Client: What is the target, and where does the binder meet it?

Consultant: It is a DUF985 domain-containing protein from Bacteroidota. The binder, a nanobody, is modelled against a site where a proline-bearing stretch lies beside a loop rich in phenylalanine and acidic residues.

Client: Here is the target sequence: MQLLNLLNKYRMNASKLIQELNLQPHPEGGYYKETYRGEPRIKLDNGKERNSSTAIYYMLTNEDKSHFHKVLSDEIWLFHQGETIIIYEIDQHGELVTHLLGINFSKGESPQIVIPKGNWFAAQIESKTGFSLVSCIVAPGFEFEDFILANKQELLSQYSKYHDIISEMSL

And the starting nanobody: QVQLVESGGGLVQAGDSLRLSCAASGRTDSIYYMGWFRQAPGKERERVASIWTKQGKTDYADSVKGRFTISRDNAKRTLYLQMNTLKPEDTAVYYCAAVTSSMEMYWGQGTQVTVSS

This is the structural model for those sequences.
């Protein structure tokens, strides 16, 4: 009874947050809203120009999965509320790093996690129920052309010792 | 500017098939993502199927995997959703969406799909 009441409150809180923050459906699943796009222009190493930074609210639900991808700028994940998010990153040395985004410090969770540009990463909620609300900040600012979705077979070929996670979290 | 117009919705029986179409016009060369979303009464709009236009990868919500197929005809600038083995749970307004490089999201007007038991 008490657990079911908590789960129902969680779902109602997700719907209320979507309404209150005016979130829209996200291409990867879940919901988002861009809240900031800095006016100064920054030139990337490849000669393209981007806004100084971008920020979004992002809600990931238990039914959503951010599959392995990379972006051309650093991405900062900032926890606000809800379930712990697991972020899998393949670092610059080809090693799998598992981040726990949340506020339970005794379990090794961090409320702020940075994914360096060019590193493959994927994310999902640790729990099989509920949601998580975060902010994602990208600097220099995000353009969707910077989003590179991993090819599963190519990623498995490059990082074969992480076969299970890559198979689960890649398209 | 991108304009999206859906068609192909209707009333069908459980087990039937429908094919939705989404005609895109305007500056379609800047589109990096297209997808189908749906919204049932009293629920939030949810992702159904996605196509990453530059890489050609597709993804599906678990509830429709194996039954629905997203595809794109570049020559006709049209996105399709083939919906097979329809269930009453698939009843919703279906929306076509496109996302540009700057994360501008464009929506069609929606097309109603009603599946009776």
């Amino acid at each position: 009874m008490q657990l079911l009441n908590l789960l129902n409150k969680y779902r109602m809180n997700a719907s209320k947050l979507i309404q209150e923050l005016n979130l829209q459906p996200h291409p990867e699943g879940g919901y988002y809203k861009e809240t900031y796009r800095g006016e100064p222009r920054i030139k990337l190493d490849n000669g393209k120009e981007r806004n100084s930074s971008t920020a979004i609210y992002y809600m990931l639900t238990n039914e959503d999965k951010s599959h392995f991808h990379k972006v051309l700028s650093d991405e900062i994940w900032l926890f606000h509320q809800g379930e712990t998010i697991i972020i899998y990153e393949i670092d610059q040395h080809g090693e799998l790093v598992t981040h726990l985004l949340g506020i339970n410090f005794s379990k090794g969770e961090s409320p702020q996690i940075v994914i360096p540009k060019g590193n493959w990463f994927a994310a999902q909620i640790e729990s099989k129920t509920g949601f998580s609300l975060v902010s994602c900040i990208v600097a220099p600012g995000f353009e969707f052309e910077d989003f590179i979705l991993a090819n599963k077979q190519e990623l498995l070929s490059q990082y074969s010792k992480y076969h299970d996670i890559i198979s689960e979290m890649s398209l | 500017q991108v304009q999206l117009v859906e068609s192909g919705g209707g009333l069908v029986q459980a087990g039937d098939s429908l094919r939705l179409s989404c005609a895109a016009s305007g500056r379609t060369d800047s589109i990096y993502y297209m997808g189908w979303f749906r919204q049932a009464p009293g629920k939030e709009r949810e992702r159904v199927a996605s196509i990453w236009t530059k890489q050609g990868k597709t993804d599906y919500a678990d509830s429709v995997k194996g039954r629905f197929t997203i595809s794109r005809d570049n020559a006709k600038r049209t996105l399709y959703l083939q919906m097979n083995t329809l269930k009453p749970e698939d009843t919703a307004v279906y929306y076509c969406a496109a996302v540009t490089s700057s994360m501008e999201m464009y929506w069609g007007q929606g097309t109603q799909v009603t599946v009776s038991s």

Consultant: Numbering runs sequentially along each chain, without an antibody scheme. The binder's CDR loops gather around target Phe144 and reach Pro27 and Leu149, while its framework covers target Pro25. All structures and binding changes here are computed, not measured in a lab.

Client: Suppose the binder gets glutamate in place of Gln55 and leucine in place of Met103. Is that an upgrade?

Consultant: No, a large predicted downgrade, so the starting design remains the incumbent. Gln55, in CDR2, hydrogen-bonds to the backbone of target Leu149, and Met103, in CDR3, nestles among target Tyr32, Phe142 and Phe144. The variant cannot be placed reliably, and this step cannot separate the two edits.

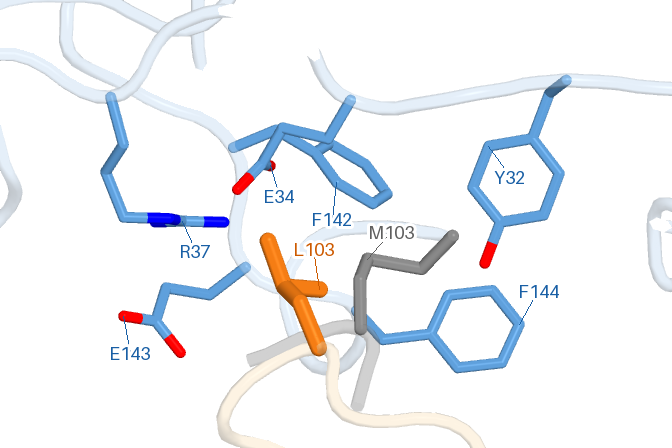
Leucine in place of binder Met103, overlaid on the earlier pose, with the old side chain gray, the new one orange, and target residues including Tyr32, Phe142 and Phe144 blue. Dashes in these pictures mark polar contacts in a single prediction; the text goes by what most predictions agree on, which may be fewer bonds.

Client: Compare the incumbent with a variant carrying tryptophan in place of Val99 and threonine in place of Ser102. Which binds more tightly?

Consultant: The variant, by prediction, and it becomes the incumbent. Val99 touches only target Phe144, whereas tryptophan also reaches Pro25, His26, Pro27 and Tyr32 and hydrogen-bonds to the Pro25 backbone. Thr102 keeps a backbone hydrogen bond to target Arg37 and adds packing against Arg37 and Glu143. Broader CDR3 coverage plausibly outweighs some lost framework contacts, though neither edit can claim the gain alone.

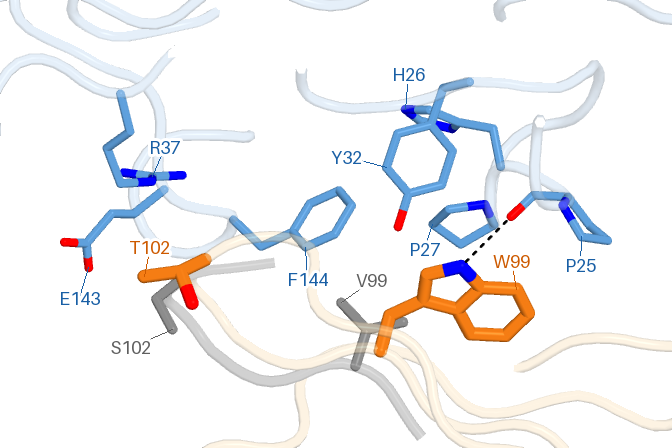
Tryptophan in place of Val99 and threonine in place of Ser102, with target Pro25, Pro27, Arg37 and Phe144.

Client: Is binding diminished with phenylalanine in place of Trp99?

Consultant: No, predicted binding is about the same, and Trp99 stays. The smaller ring keeps only target Pro27 and cannot donate the hydrogen bond. Gains elsewhere may compensate, including a hydrogen bond from binder Tyr32 to target Glu145.

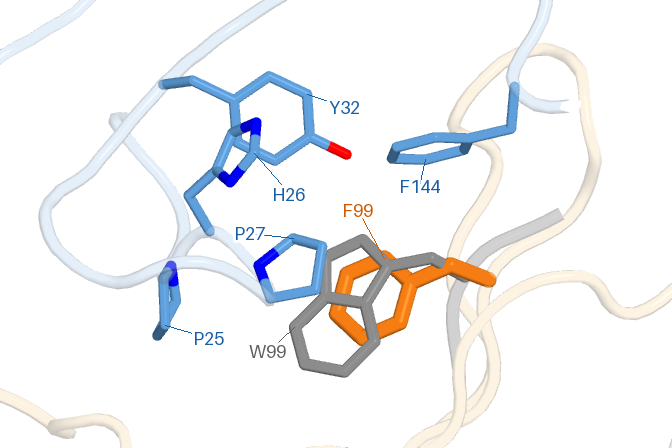
Phenylalanine in place of Trp99, with target Pro25, Pro27 and Phe144.

Client: Any binding penalty from isoleucine in place of Lys57?

Consultant: None predicted, and no bonus either, so lysine stays. This CDR2 residue lies against target Leu149 and Leu171 and hydrogen-bonds to the latter's backbone. Isoleucine keeps only Leu149, while binder Gln55 gains a hydrogen bond to the Leu149 backbone. The link to Leu171 appears dispensable.

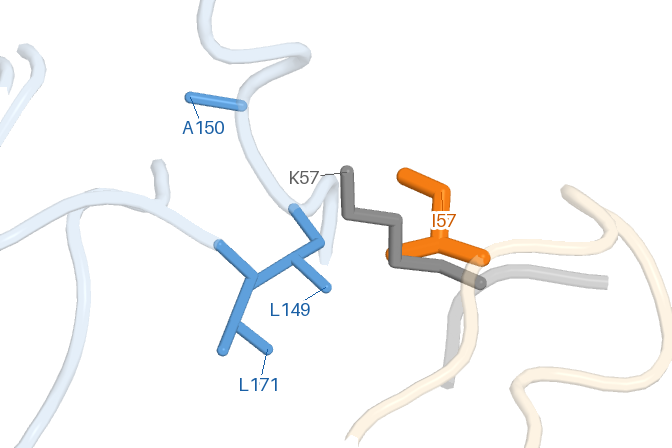
Isoleucine in place of Lys57, with target Leu149 and Leu171.

Client: Would lysine in place of binder Tyr32, with alanine in place of Ser101, help or hurt?

Consultant: Hurt, according to the prediction, so neither is kept. In CDR1, lysine still touches target Phe144 but loses tyrosine's contact with Glu145, despite their opposite charges. In CDR3, alanine preserves the backbone hydrogen bond with Phe144 but lacks serine's hydroxyl. Either edit could be responsible.

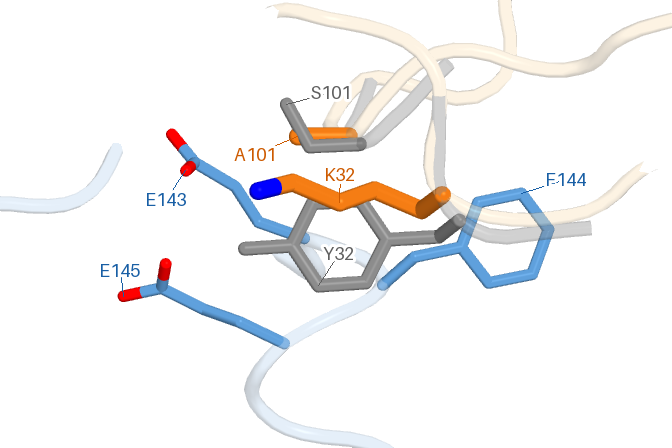
Lysine in place of binder Tyr32 and alanine in place of Ser101, with target Glu143, Phe144 and Glu145.

Client: Suppose the only edit is asparagine in place of binder Tyr32. An upgrade?

Consultant: No, the prediction is more of a wash, and tyrosine stays. Asparagine also keeps target Phe144 and loses Glu145, so that loss alone probably does not explain the previous step.

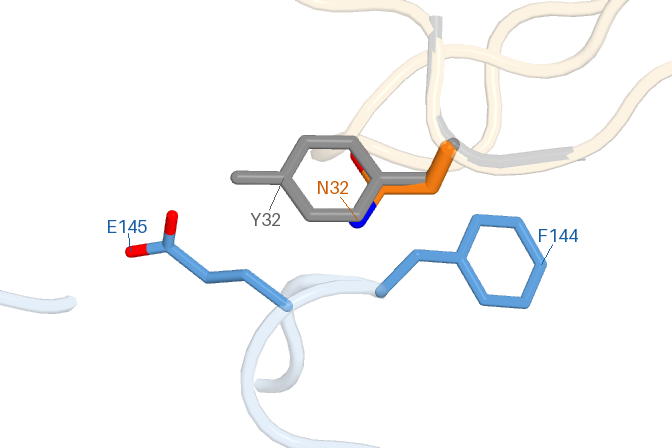
Asparagine in place of binder Tyr32, with target Phe144 and Glu145.

Client: Which binds more tightly, the incumbent or a variant with glycine in place of Thr102?

Consultant: Neither; they look equivalent as modelled, and threonine remains. Glycine only grazes target Arg37 and Glu143, so threonine's contacts seem to contribute little. That hints that Trp99 matters more in their joint gain, though no step adds it alone.

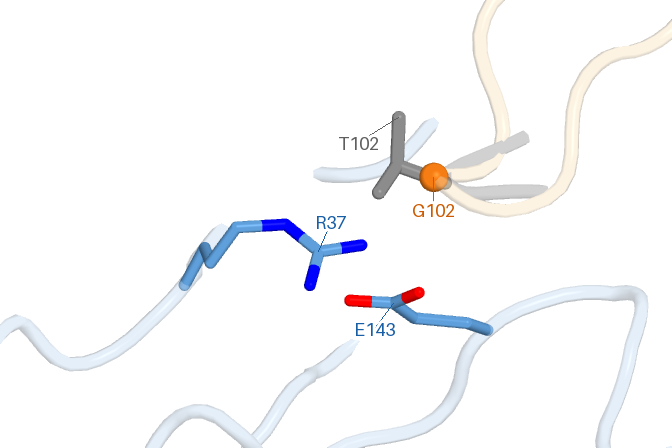
Glycine in place of Thr102, with target Arg37 and Glu143.

Client: Is binding diminished with valine in place of Lys57?

Consultant: No, it is computed to be essentially unchanged, and the incumbent stands. Like isoleucine, valine keeps target Leu149 and lets go of Leu171; binder Trp99 also slips off target His26. A short nonpolar side chain apparently serves as well against leucine as lysine's hydrocarbon stem.

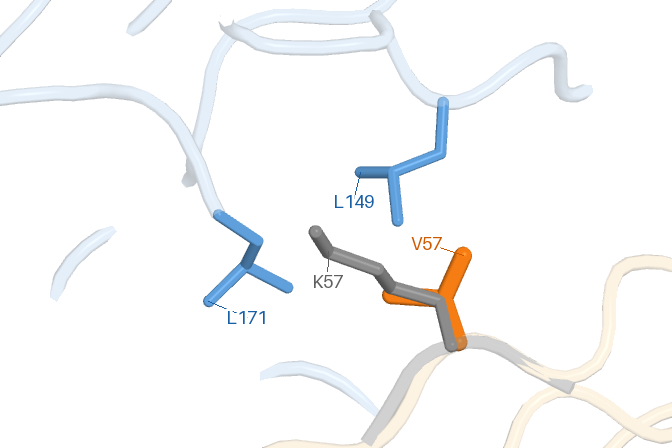
Valine in place of Lys57, with target Leu149 and Leu171.

Client: Any penalty from proline in place of Glu104?

Consultant: None expected, nor any bonus, so glutamate stays. Neither residue makes lasting contact with the target, but proline restricts the backbone and may nudge CDR3. Binder Trp99 loses its hydrogen bond to target Pro25 and some packing, while binder Tyr32, Tyr33 and Glu44 gain contacts, perhaps balancing the loss.

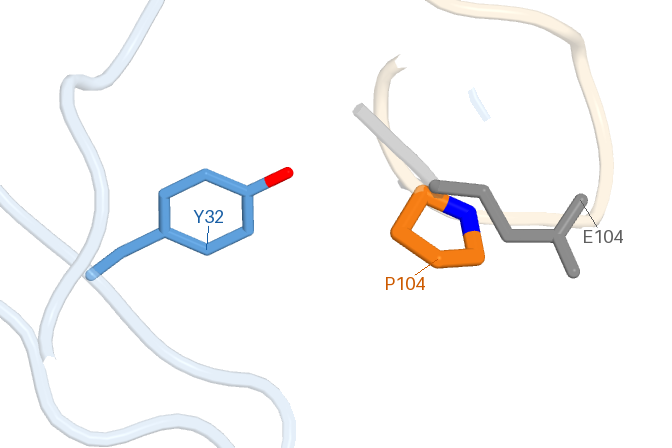
Proline in place of Glu104, with target Tyr32.

Client: Would phenylalanine in place of Met105 help or hurt?

Consultant: Neither, really, in the prediction, so it is not adopted. Both side chains rest against target Gln24 and Pro25 from this CDR3 position, and the ring finds no new partner.

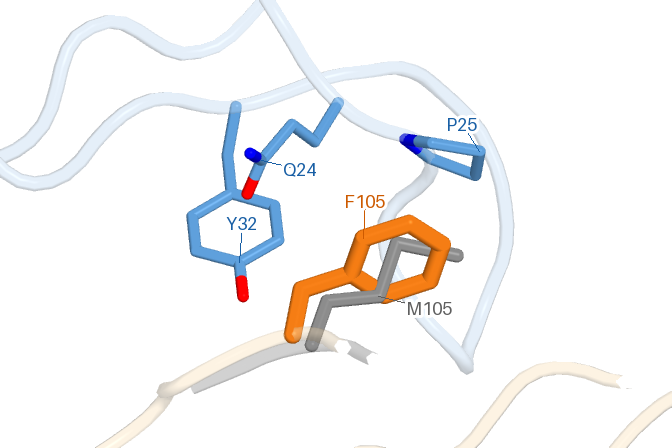
Phenylalanine in place of Met105, with target Gln24, Pro25 and Tyr32.

Client: Suppose it is glutamate in place of Met105. Is that an upgrade?

Consultant: Yes, a predicted upgrade, and the new incumbent. Glutamate trades the Gln24 and Pro25 contacts for packing and a hydrogen bond with target Tyr32. A carboxylate is a good acceptor for a tyrosine hydroxyl, which may explain its edge over methionine and phenylalanine. Framework Glu44 and Arg45 also regain contacts, although Lys57 and Trp99 give some up.

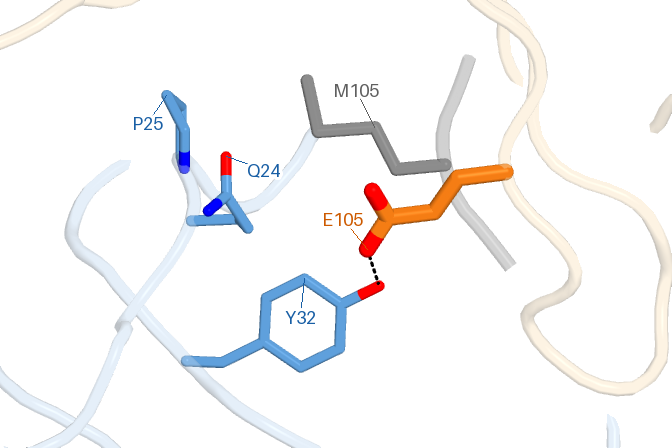
Glutamate in place of Met105, with target Gln24, Pro25 and Tyr32.

Client: Compare tryptophan in place of Tyr33 with the incumbent. Which binds more tightly?

Consultant: The tryptophan variant is predicted to, and it is carried forward. This CDR1 position already meets target Pro27, Phe144 and Phe147. Tryptophan keeps them and adds Glu28, so its larger ring system probably covers this mostly nonpolar patch more fully.

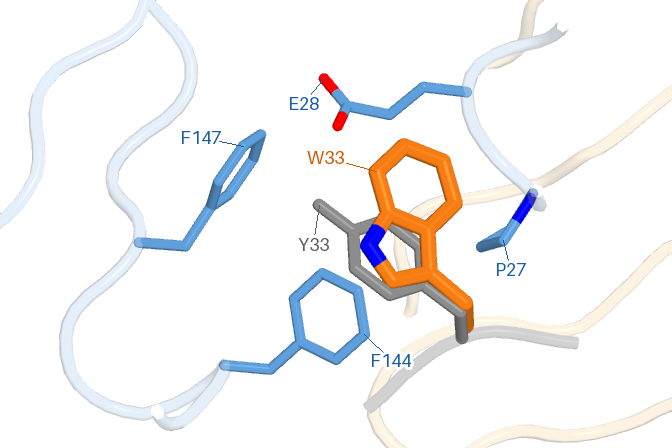
Tryptophan in place of Tyr33, with target Pro27, Glu28, Phe144 and Phe147.

Client: Is binding diminished with valine in place of Gln55?

Consultant: Yes, predicted binding falls sharply, and glutamine stays. Glutamine lies against target Leu149 and hydrogen-bonds to its backbone. Valine is shorter and has no side-chain donor; the binder adopts a different pose, in which valine merely brushes target Leu171. Gln55 may therefore help hold the binder in position. Glutamate lacks that donor too, which fits the earlier paired edit.

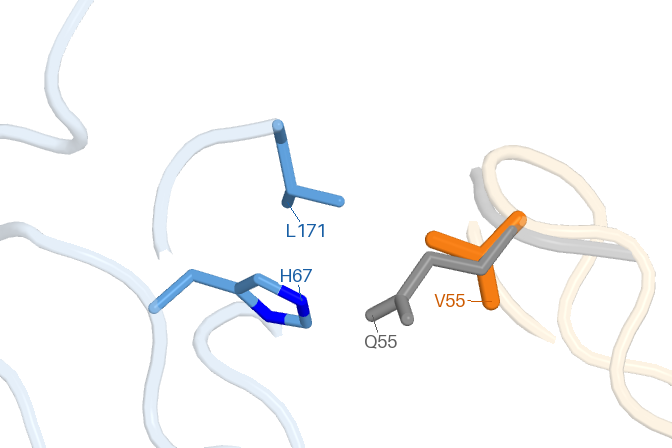
Valine in place of Gln55, with the old binder overlaid on the new pose beside target His67 and Leu171.

Client: Any penalty from lysine in place of binder Tyr32 on its own?

Consultant: Yes, a large predicted penalty, so tyrosine remains. It sits against target Phe144 and Glu145, whereas the lysine variant has no dependable placement, leaving no contacts to explain the drop. Since asparagine is tolerated in an earlier incumbent, the trouble may be lysine's length or charge more than the missing ring.

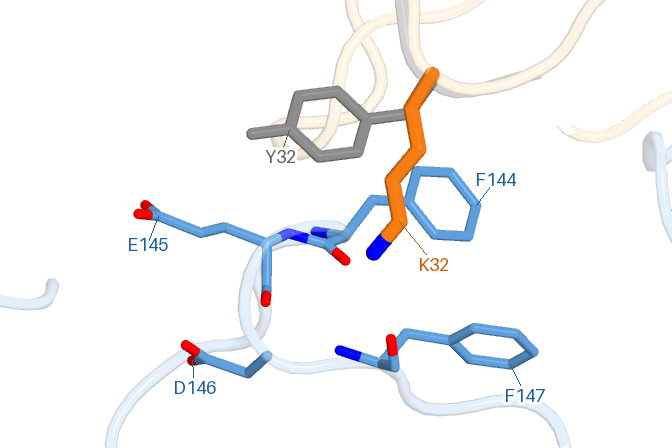
Lysine in place of binder Tyr32, overlaid on the earlier pose, with target Phe144, Glu145, Asp146 and Phe147.

Client: Would glutamine in place of Thr58 help or hurt?

Consultant: Neither, as computed, and threonine stays. Both residues only skim target Leu171, so this CDR2 position seems peripheral to the interface.

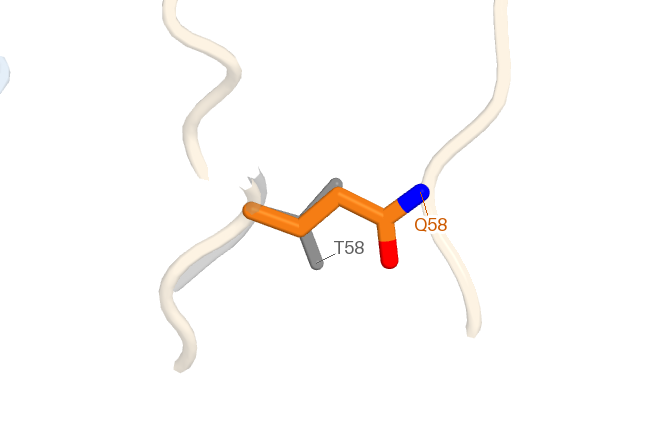
Glutamine in place of Thr58, with no target residue near enough to draw.

Client: Suppose the binder has glutamine in place of Trp52 and serine in place of Trp99. An upgrade?

Consultant: No, a steep predicted downgrade, and both tryptophans stay. Trp52, in CDR2, covers target Phe144, Phe147 and Leu149. Trp99 now touches target Pro27 and Phe144 and hydrogen-bonds to target Tyr32. With smaller polar residues, no convincing complex emerges. Lost aromatic packing is a likely cause, but each edit's share is unknown.

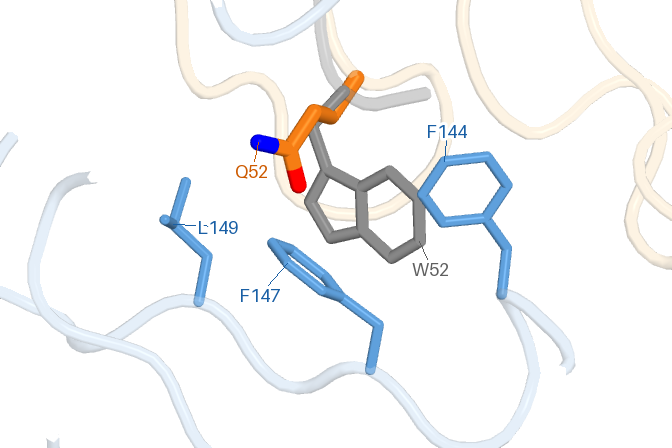
Glutamine in place of Trp52, overlaid on the earlier pose, with target Phe144, Phe147 and Leu149.

Client: Between the incumbent and a variant with leucine in place of Ser50, which binds more tightly?

Consultant: The incumbent, by a wide predicted margin, so serine stays. Ser50, in CDR2, hydrogen-bonds to the backbone of target Pro27, while leucine only presses against that proline. Binder Ser101 also loses hydrogen bonds to target Glu143 and the backbone of Phe144 and Glu145, suggesting that the added bulk disturbs the fit well beyond this position.

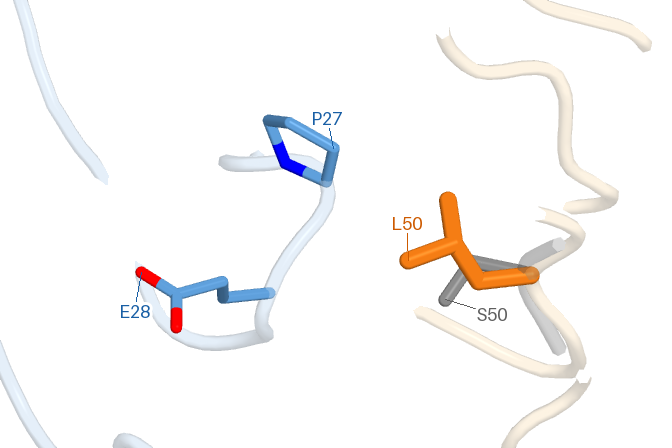
Leucine in place of Ser50, with target Pro27 and Glu28.

Client: Which design comes out best overall?

Consultant: The one with tryptophan in place of both Tyr33 and Val99, threonine in place of Ser102, and glutamate in place of Met105. It is predicted to bind far better than the start, with a confidently modelled interface.

Its sequence is: QVQLVESGGGLVQAGDSLRLSCAASGRTDSIYWMGWFRQAPGKERERVASIWTKQGKTDYADSVKGRFTISRDNAKRTLYLQMNTLKPEDTAVYYCAAWTSTMEEYWGQGTQVTVSS

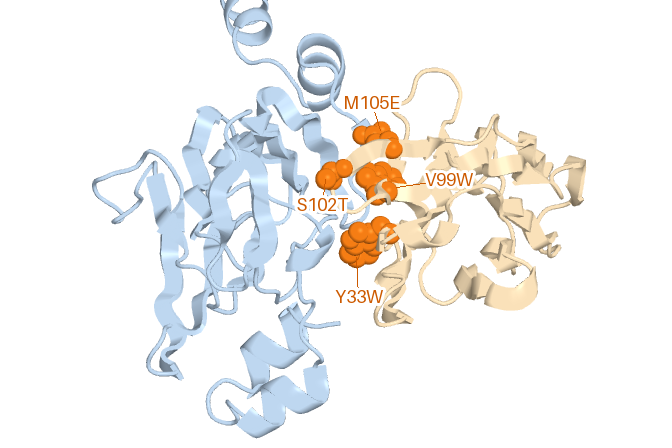
The whole final complex, with the target pale blue, the binder pale orange, and side chains that differ from the start as orange spheres.

Client: So what does this target want from a binder?

Consultant: The predictions favor broad aromatic coverage of target Pro27, Phe144 and Phe147, supplied by binder Trp33, Trp52 and Trp99, although phenylalanine does about as well at 99 in an earlier incumbent. Binder Met103 joins that cluster, and framework Phe37, Arg45 and Trp107 cover target Pro25, but none of these is edited alone.

Around this core, they favor well-placed hydrogen bonds: a small donor at binder position 50 for the target's Pro27 backbone, glutamine at 55 for its Leu149 backbone, and glutamate at 105 for its Tyr32. Binder Ser101 also bonds to the target stretch from Glu143 to Glu145.

Binder positions 57, 58, 102 and 104 tolerate the replacements tried. The predictions disfavor lysine at 32, leucine at 50, valine at 55, glutamate at 55 paired with leucine at 103, and exchanging the tryptophans at 52 and 99 together for smaller polar residues.